Designing a minibinder for a DUF4829 domain-containing protein

The target is a DUF4829 domain-containing protein from Clostridium thailandense, and the sequence used may be one domain of it.

Target sequence: MDSPEIFVDSDYILALKTADKYCCAWLSRAGSIAYDLISDNIKSQYKDKEDFIMQFAGVSNPHHEAFEISGCSCRAKDRITFRVWMYYHYTGEYIPPYKRPDNNTFIELIKIEEETWLVDKVTTKP

The binder is a 64-residue minibinder that starts as: MSRKIFEKLNPKEREEYVEVDRLLRTLLPLPLSDENIESIKEFLRNNYSEEVVKIMFRKFGIEN

Modelled complex:
Amino acid sequence: MDSPEIFVDSDYILALKTADKYCCAWLSRAGSIAYDLISDNIKSQYKDKEDFIMQFAGVSNPHHEAFEISGCSCRAKDRITFRVWMYYHYTGEYIPPYKRPDNNTFIELIKIEEETWLVDKVTTKP
Amino acid sequence: MSRKIFEKLNPKEREEYVEVDRLLRTLLPLPLSDENIESIKEFLRNNYSEEVVKIMFRKFGIEN
Repeated sequence: MDSPEIFVDSDYILALKTADKYCCAWLSRAGSIAYDLISDNIKSQYKDKEDFIMQFAGVSNPHHEAFEISGCSCRAKDRITFRVWMYYHYTGEYIPPYKRPDNNTFIELIKIEEETWLVDKVTTKP
Repeated sequence: MSRKIFEKLNPKEREEYVEVDRLLRTLLPLPLSDENIESIKEFLRNNYSEEVVKIMFRKFGIEN
């Protein structure tokens, strides 16, 4: 079975860089960092910056363990969506070490300037 | 061994090391054409310090 060819150019890598930084912020619950990586579309969904920071950090449960950006699920002009496995567990929950999450996270990035990509939408699907 | 290399890098190079390591771990498992690989190499040469790129090409077995 032939796999489709992945077109990897500077836009792809720049978008991936933003997605990776966003996921790192999620891992460490660093809302201030994430705020600098999200678009005005996402920012408008929150009362203000502090509201976003609080909600992004959440509480210390679940435990954020790791993430894996597994590839591009969709690409259009100035938009790239990455499929991400986000690994977490709640205190007391048993998760086998190798089990992938039941849901995928999709991180859609938008190009706002020649070298600037921001997270525009984050969704979770079974 | 990689910790000793990392500790000898200046602060900017350490940031680049971590960032490039993560990028390559995501990109290299993809079914990349030879042209994709060359695009990645050119991107890295243009955006990161020569020392970090040299270390990363060696670490991941990428032909210079």

The site on the target centres on a helix carrying hydrophobic Y12, I13, L14 and L16 alongside charged K17 and D20. It also includes a loop from E5 to D9, strand residues F67 and I69, and a loop from S70 to C72. The binder faces it mainly with its second and third helices and the loop between them.

Every structure here, and every effect on binding, is computed rather than measured. Each step mutates the incumbent, the best design so far, and is compared with it. Mutations always refer to binder residues.

1. Q: Y48D changes a loop tyrosine that grazes target K17. How should this variant rank against the incumbent in predicted binding?

A: Below it. D48 finds no lasting contact, and binder E19 loses its salt bridge to target K17, although binder L23 and F43 pick up target I13 and K17, respectively. A second acid near the lysine looks attractive, but it may only unsettle the existing pairing.

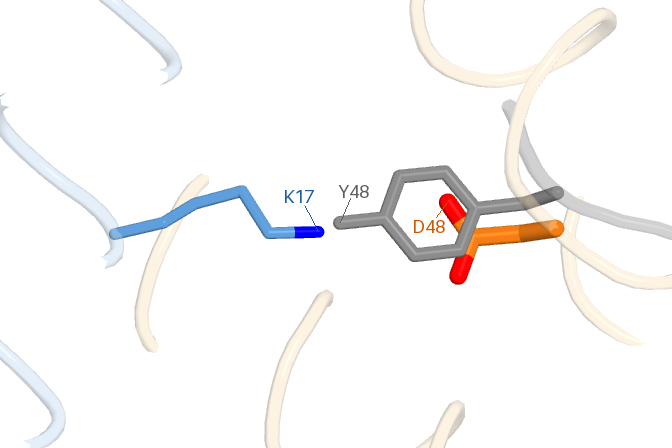
Y48D beside target K17, with the old side chain in gray, the new one in orange and target residues in blue. Only one of the repeated predictions is pictured each time, with dashes for its possible hydrogen bonds; some don't hold up in repeat predictions, and the text doesn't count them.

2. Q: Loop residue L30 rests against target Y12. Is it true that L30Y would impair predicted recognition of the target?

A: True, and severely. Y30 leaves target Y12 for I6 and G71 and hydrogen-bonds to the backbone of S70, while binder L23 loses target K17. The larger ring probably cannot sit where leucine does, and the new hydrogen bond does not compensate.

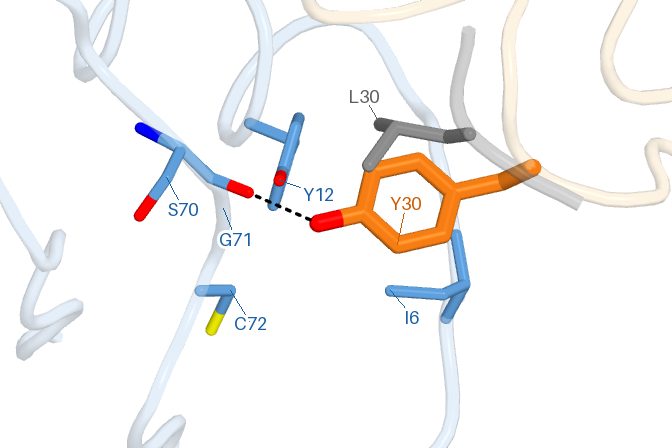
L30Y with target I6, Y12, S70, G71 and C72.

3. Q: L32, in the same loop, just brushes target V8. Is the design a worse predicted binder after L32F?

A: Yes, it is predicted to bind worse. F32 has no stable contact with the target. Binder N36 and S39 gain hydrogen bonds to the backbone of target V8, and L27 reaches target I13, but L23 loses target K17. The extra bulk seems to nudge the interface without adding packing of its own.

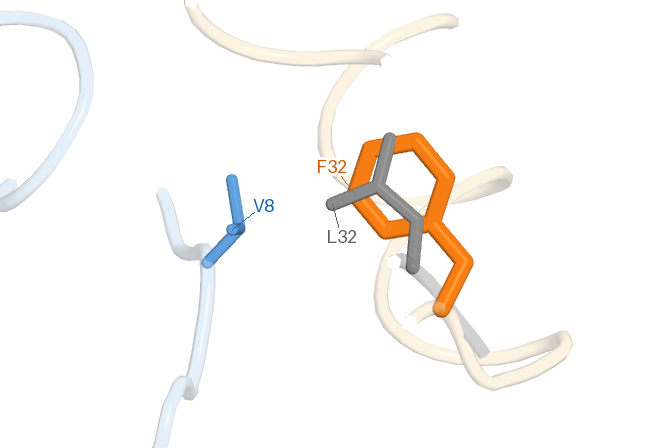
L32F near target V8.

4. Q: L27N, N36L and S39A come together. L27, in helix 2, lies against target Y12 and L16; in helix 3, N36 meets target V8 and S39 skims it. Is predicted binding tighter, looser or the same?

A: Much looser, and the binder can no longer be placed reliably. A polar asparagine against hydrophobic target side chains is a plausible cause, as is losing the polar group at 36, but this step cannot separate the mutations.

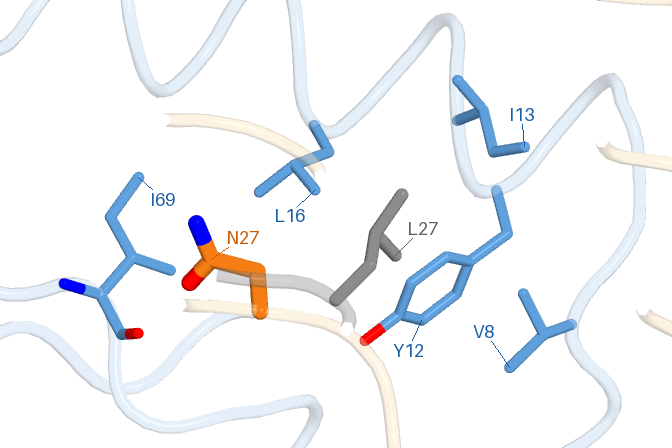
L27N among target V8, Y12, I13, L16 and I69.

5. Q: L23, in helix 2, contacts target L16 and K17. Where does L23W rank against the incumbent in predicted binding?

A: Far below it. W23 touches target I13 and L16, and binder L27 and N36 make new contacts with target V8. However, binder E19, T26 and L30 lose their packing against target K17, L16 and Y12, respectively. Tryptophan probably acts as a wedge in a space suited to leucine.

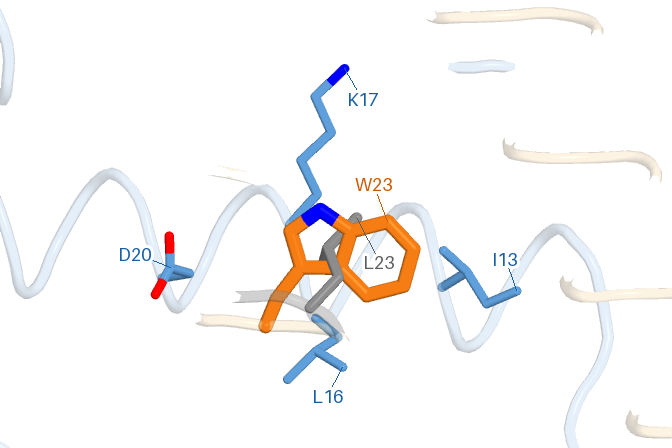
L23W with target I13, L16, K17 and D20.

6. Q: E19, in helix 2, lies along target K17 and forms a salt bridge with it. True or false: E19A would impair predicted recognition?

A: True, recognition is predicted to suffer. A19 makes no lasting contact. Binder R22, L23 and F43 also lose target C24, K17 and S10, respectively, while L32 settles against target V8. The glutamate appears to help steady this design's position.

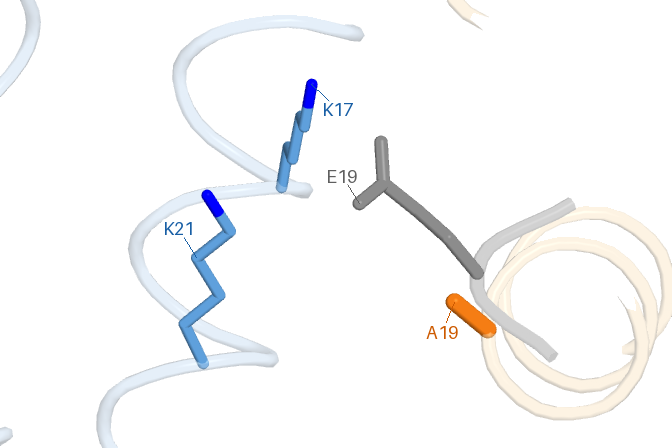
E19A near target K17 and K21.

7. Q: N36, in helix 3, rests against target V8. Does N36E make a worse predicted binder than the incumbent?

A: No, it is predicted to bind better and becomes the incumbent. E36 lies against target I6 and hydrogen-bonds to the backbone of F7 and V8, while binder L32 closes on target V8. The longer side chain probably brings its carboxylate within reach of exposed backbone NH groups in the target loop.

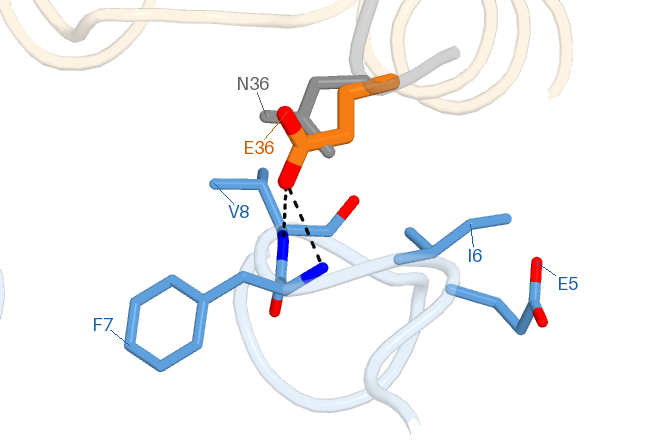
N36E with target E5, I6, F7 and V8.

8. Q: E36L replaces the glutamate that touches target I6 and bonds to the backbone of F7 and V8. What is the predicted verdict: tighter, looser or the same?

A: Much looser, with no dependable placement of the binder. Leucine might seem to suit the target's isoleucine and valine, but its side chain cannot form hydrogen bonds. With the previous step, this suggests that position 36 needs a polar tip.

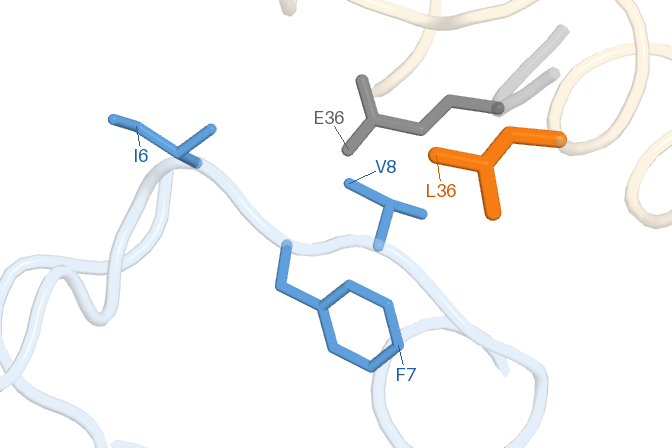
E36L beside target I6, F7 and V8.

9. Q: L23W, L27F and I40L are combined. L23 contacts target L16, L27 contacts target Y12, I13 and L16, and I40, in helix 3, contacts target V8 and I13. How should the variant rank in predicted binding?

A: Far below the incumbent, and its position on the target is uncertain. All three remain hydrophobic, so shape or crowding is the likely problem. L23W is already damaging alone in step 5, leaving the effects of the other two unknown.

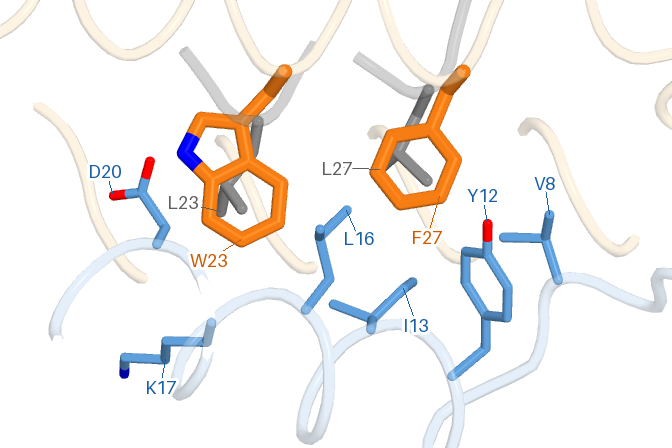
L27F and L23W with target V8, Y12, I13, L16, K17 and D20.

10. Q: R22, in helix 2, touches target C24 and D20 and forms a salt bridge with the latter. L23 meets target L16, and S39 grazes target V8 and D9. Is it true that R22H, L23A and S39A together would impair predicted recognition?

A: True, and greatly; no trustworthy arrangement of the complex emerges. Histidine is shorter than arginine and mostly uncharged, and alanine offers little hydrophobic cover at 23. Either could matter, but no single mutation can be blamed.

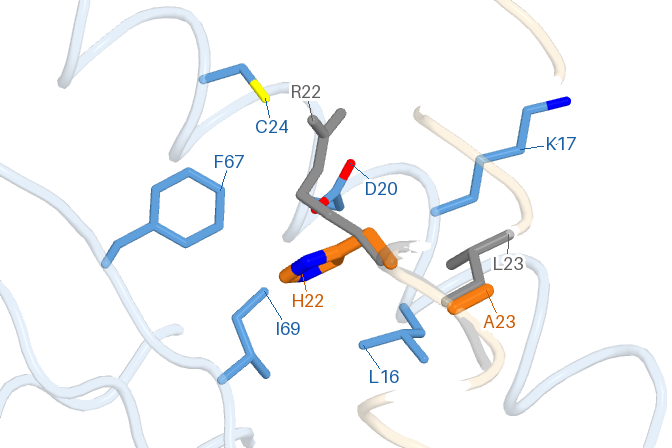
R22H and L23A, with the variant overlaid on the earlier design's pose, near target L16, K17, D20, C24, F67 and I69.

11. Q: R22K changes only the arginine that lies against target D20 and C24 and pairs with D20's charge. Is the result a worse predicted binder?

A: Yes, it is predicted to bind far worse. K22 keeps the salt bridge but loses the packing against target D20 and C24. Charge alone seems insufficient here, and arginine's reach and broad, flat tip probably supply the fit.

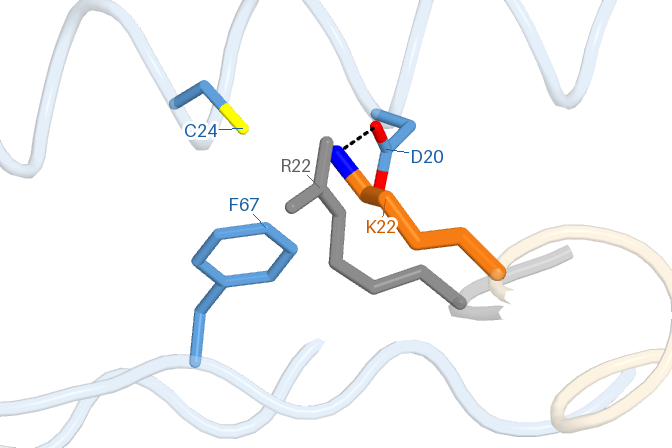
R22K with target D20, C24 and F67.

12. Q: F43, in helix 3, covers target S10, I13 and L14. Does F43D give tighter, looser or the same predicted binding?

A: About the same, so the incumbent stays. D43 keeps target I13 and forms a salt bridge with K17. Binder R22 trades packing against target D20 for F67, T26 hydrogen-bonds to the backbone of target I69, and Y48 meets target K17. These gains may offset the loss of the ring.

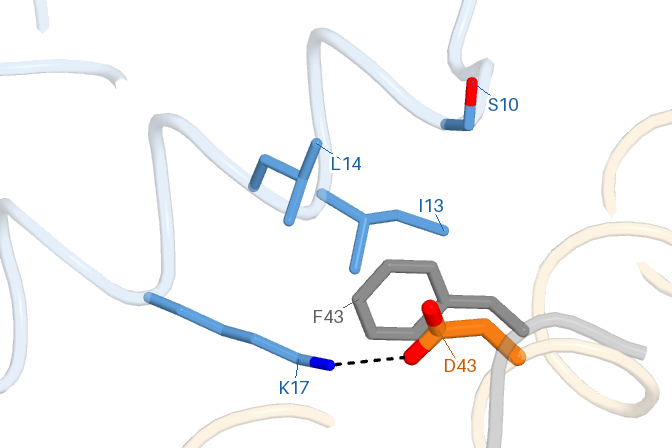
F43D among target S10, I13, L14 and K17.

13. Q: T26, in helix 2, sits against target L16 and I69. Where does T26V stand against the incumbent in predicted binding?

A: Above it, and the mutation is carried forward. V26 keeps the same partners, although binder E36 loses its contact with target I6. Valine has nearly threonine's shape, with a methyl in place of the hydroxyl, which probably suits these hydrophobic neighbours better.

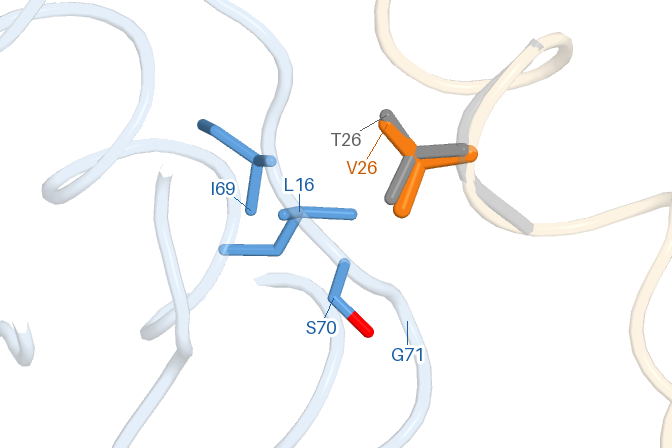
T26V with target L16, I69, S70 and G71.

14. Q: R22 engages target D20 and C24, L27 meets target Y12 and L16, and L32 rests on target V8. True or false: R22L, L27M and L32E together would impair predicted recognition?

A: True, by a wide margin, and the binder shifts on the target. L22 contacts target L16, K17 and D20 without a salt bridge, M27 contacts target I6, V8 and Y12, and E32 finds no stable partner. Binder L23 leaves target L16, and E36 loses target V8. The mutations probably remove several holds at once, though their shares are unknown.

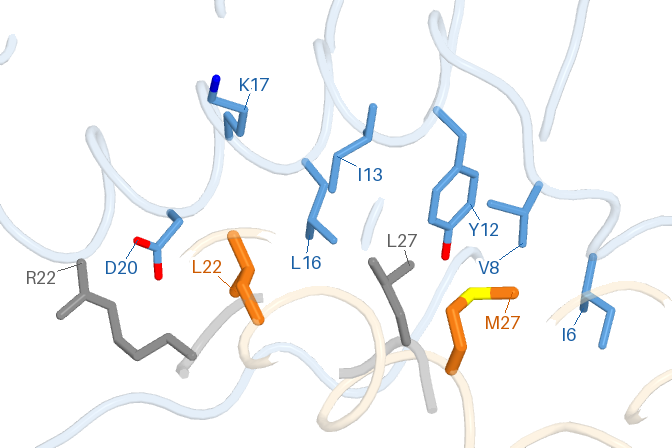
R22L and L27M with target I6, V8, Y12, I13, L16, K17 and D20.

15. Q: E15A, S39I and F60W come together. S39 lightly touches target V8, D9 and S10, whereas E15 in helix 2 and F60 in helix 4 have no lasting target contact. Is this a worse predicted binder than the incumbent?

A: No, it is predicted to bind better, and all three mutations are kept. I39 lies against target D9, while A15 and W60 make no stable contact. Binder E36 regains target I6, but F43 loses target S10 and E19 loses target K17, salt bridge included. Fuller packing at 39 may help, though indirect effects of the other two cannot be excluded.

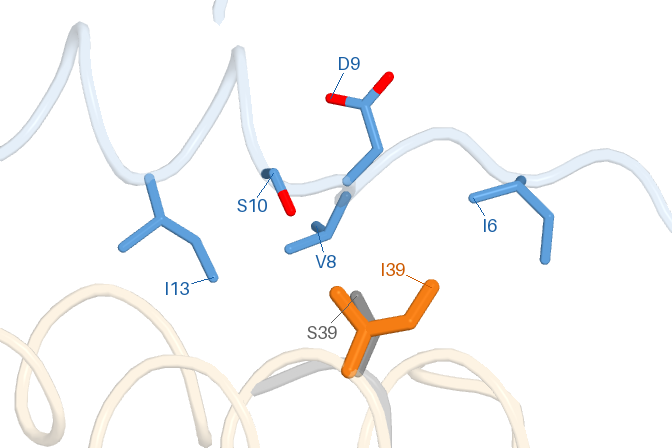
S39I with target I6, V8, D9, S10 and I13.

16. Q: P29, in the loop after helix 2, has no stable contact with the target. Is predicted binding tighter, looser or the same after P29A?

A: Essentially the same, and the mutation is not kept. A29 also stays clear of the target. The loop apparently does not need proline's rigidity here to present its neighbours.

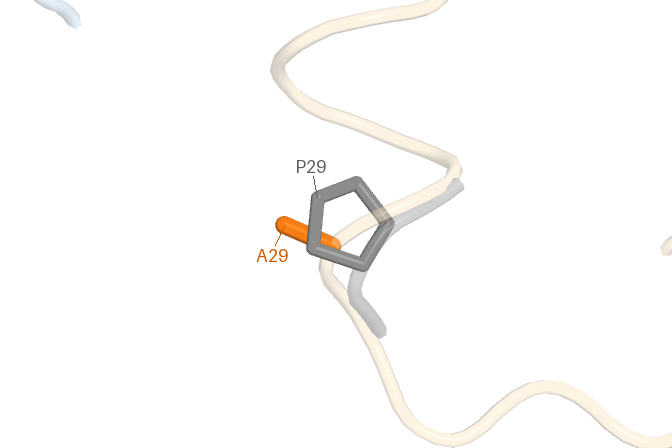
P29A, with no target residue close enough to draw.

17. Q: E63P changes a loop residue near the binder's C-terminus that makes no lasting target contact. How should it rank in predicted binding?

A: About level with the incumbent, which stays. P63 makes no contact either, and binder L30 gains target Y12 without a clear benefit. This position is probably too peripheral to matter much.

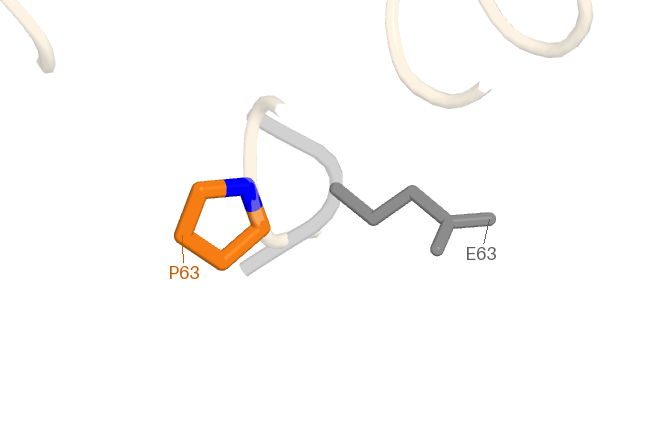
E63P, with no target residue near enough to show.

18. Q: L27 lies against target Y12 and L16. Is it true that L27K would impair predicted recognition?

A: True, and severely. K27 only skims target Y12, I69, S70 and G71, and binder L30 and L32 lose target G71 and V8, respectively. Gains elsewhere, including a restored salt bridge from binder E19 to target K17, do not compensate. This hydrophobic patch probably rejects a charge, and it may favor leucine's shape, since every variant replacing L27 fares far worse.

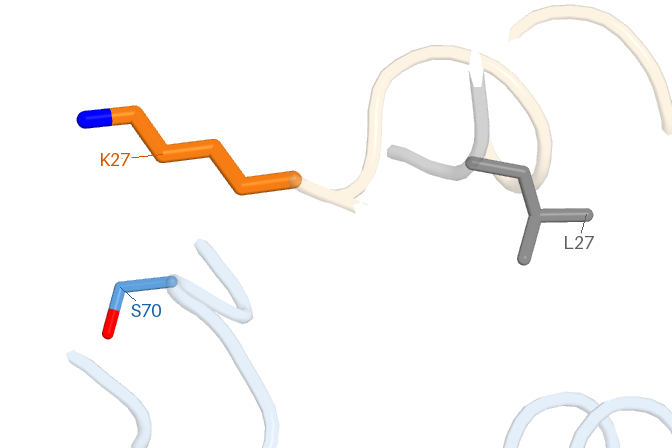
L27K near target S70, with the old binder overlaid on the new pose.

The best design overall is the one from step 15, carrying E15A, T26V, N36E, S39I and F60W. It is predicted to bind far better than the start, and its interface is modelled with confidence.

Final sequence: MSRKIFEKLNPKERAEYVEVDRLLRVLLPLPLSDEEIEIIKEFLRNNYSEEVVKIMFRKWGIEN

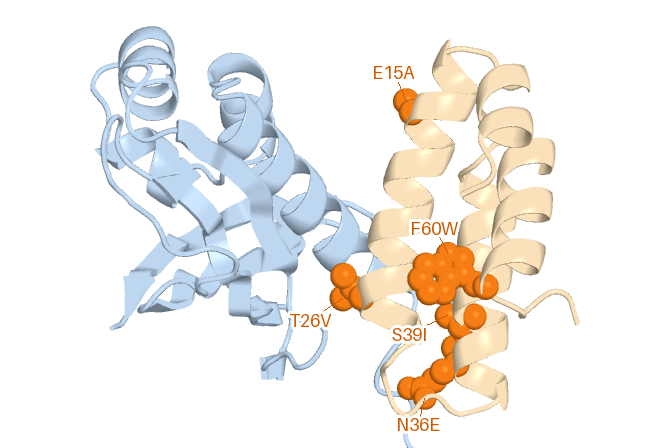
The whole final complex, with the target in pale blue, the binder in pale orange and side chains that differ from the start as orange spheres.

For this target, the predictions favor a core of moderately sized aliphatic side chains: binder L23, V26 and L27 over target Y12, L16 and I69, with loop residues L30 and L32 against target G71 and V8. Binder I40 covers target V8 and I13, though it is never changed alone. Two polar anchors flank this core. One is arginine at 22, which both lies against and pairs with target D20. The other is glutamate at 36, which hydrogen-bonds to the backbone of target F7 and V8.

Other positions allow more latitude. Position 43 accepts phenylalanine against target I13 and L14, or aspartate paired with target K17. Isoleucine at 39 is part of a favorable combination, and the changes at 29 and 63 make little difference. Binder E19 appears to help early on, yet the final design does without its salt bridge.

The predictions argue against large aromatics at 23, 30 and 32, lysine at 22 or 27, leucine at 36 and aspartate at 48. They favor matching each side chain's shape and polarity to its patch over simply adding bulk or salt bridges.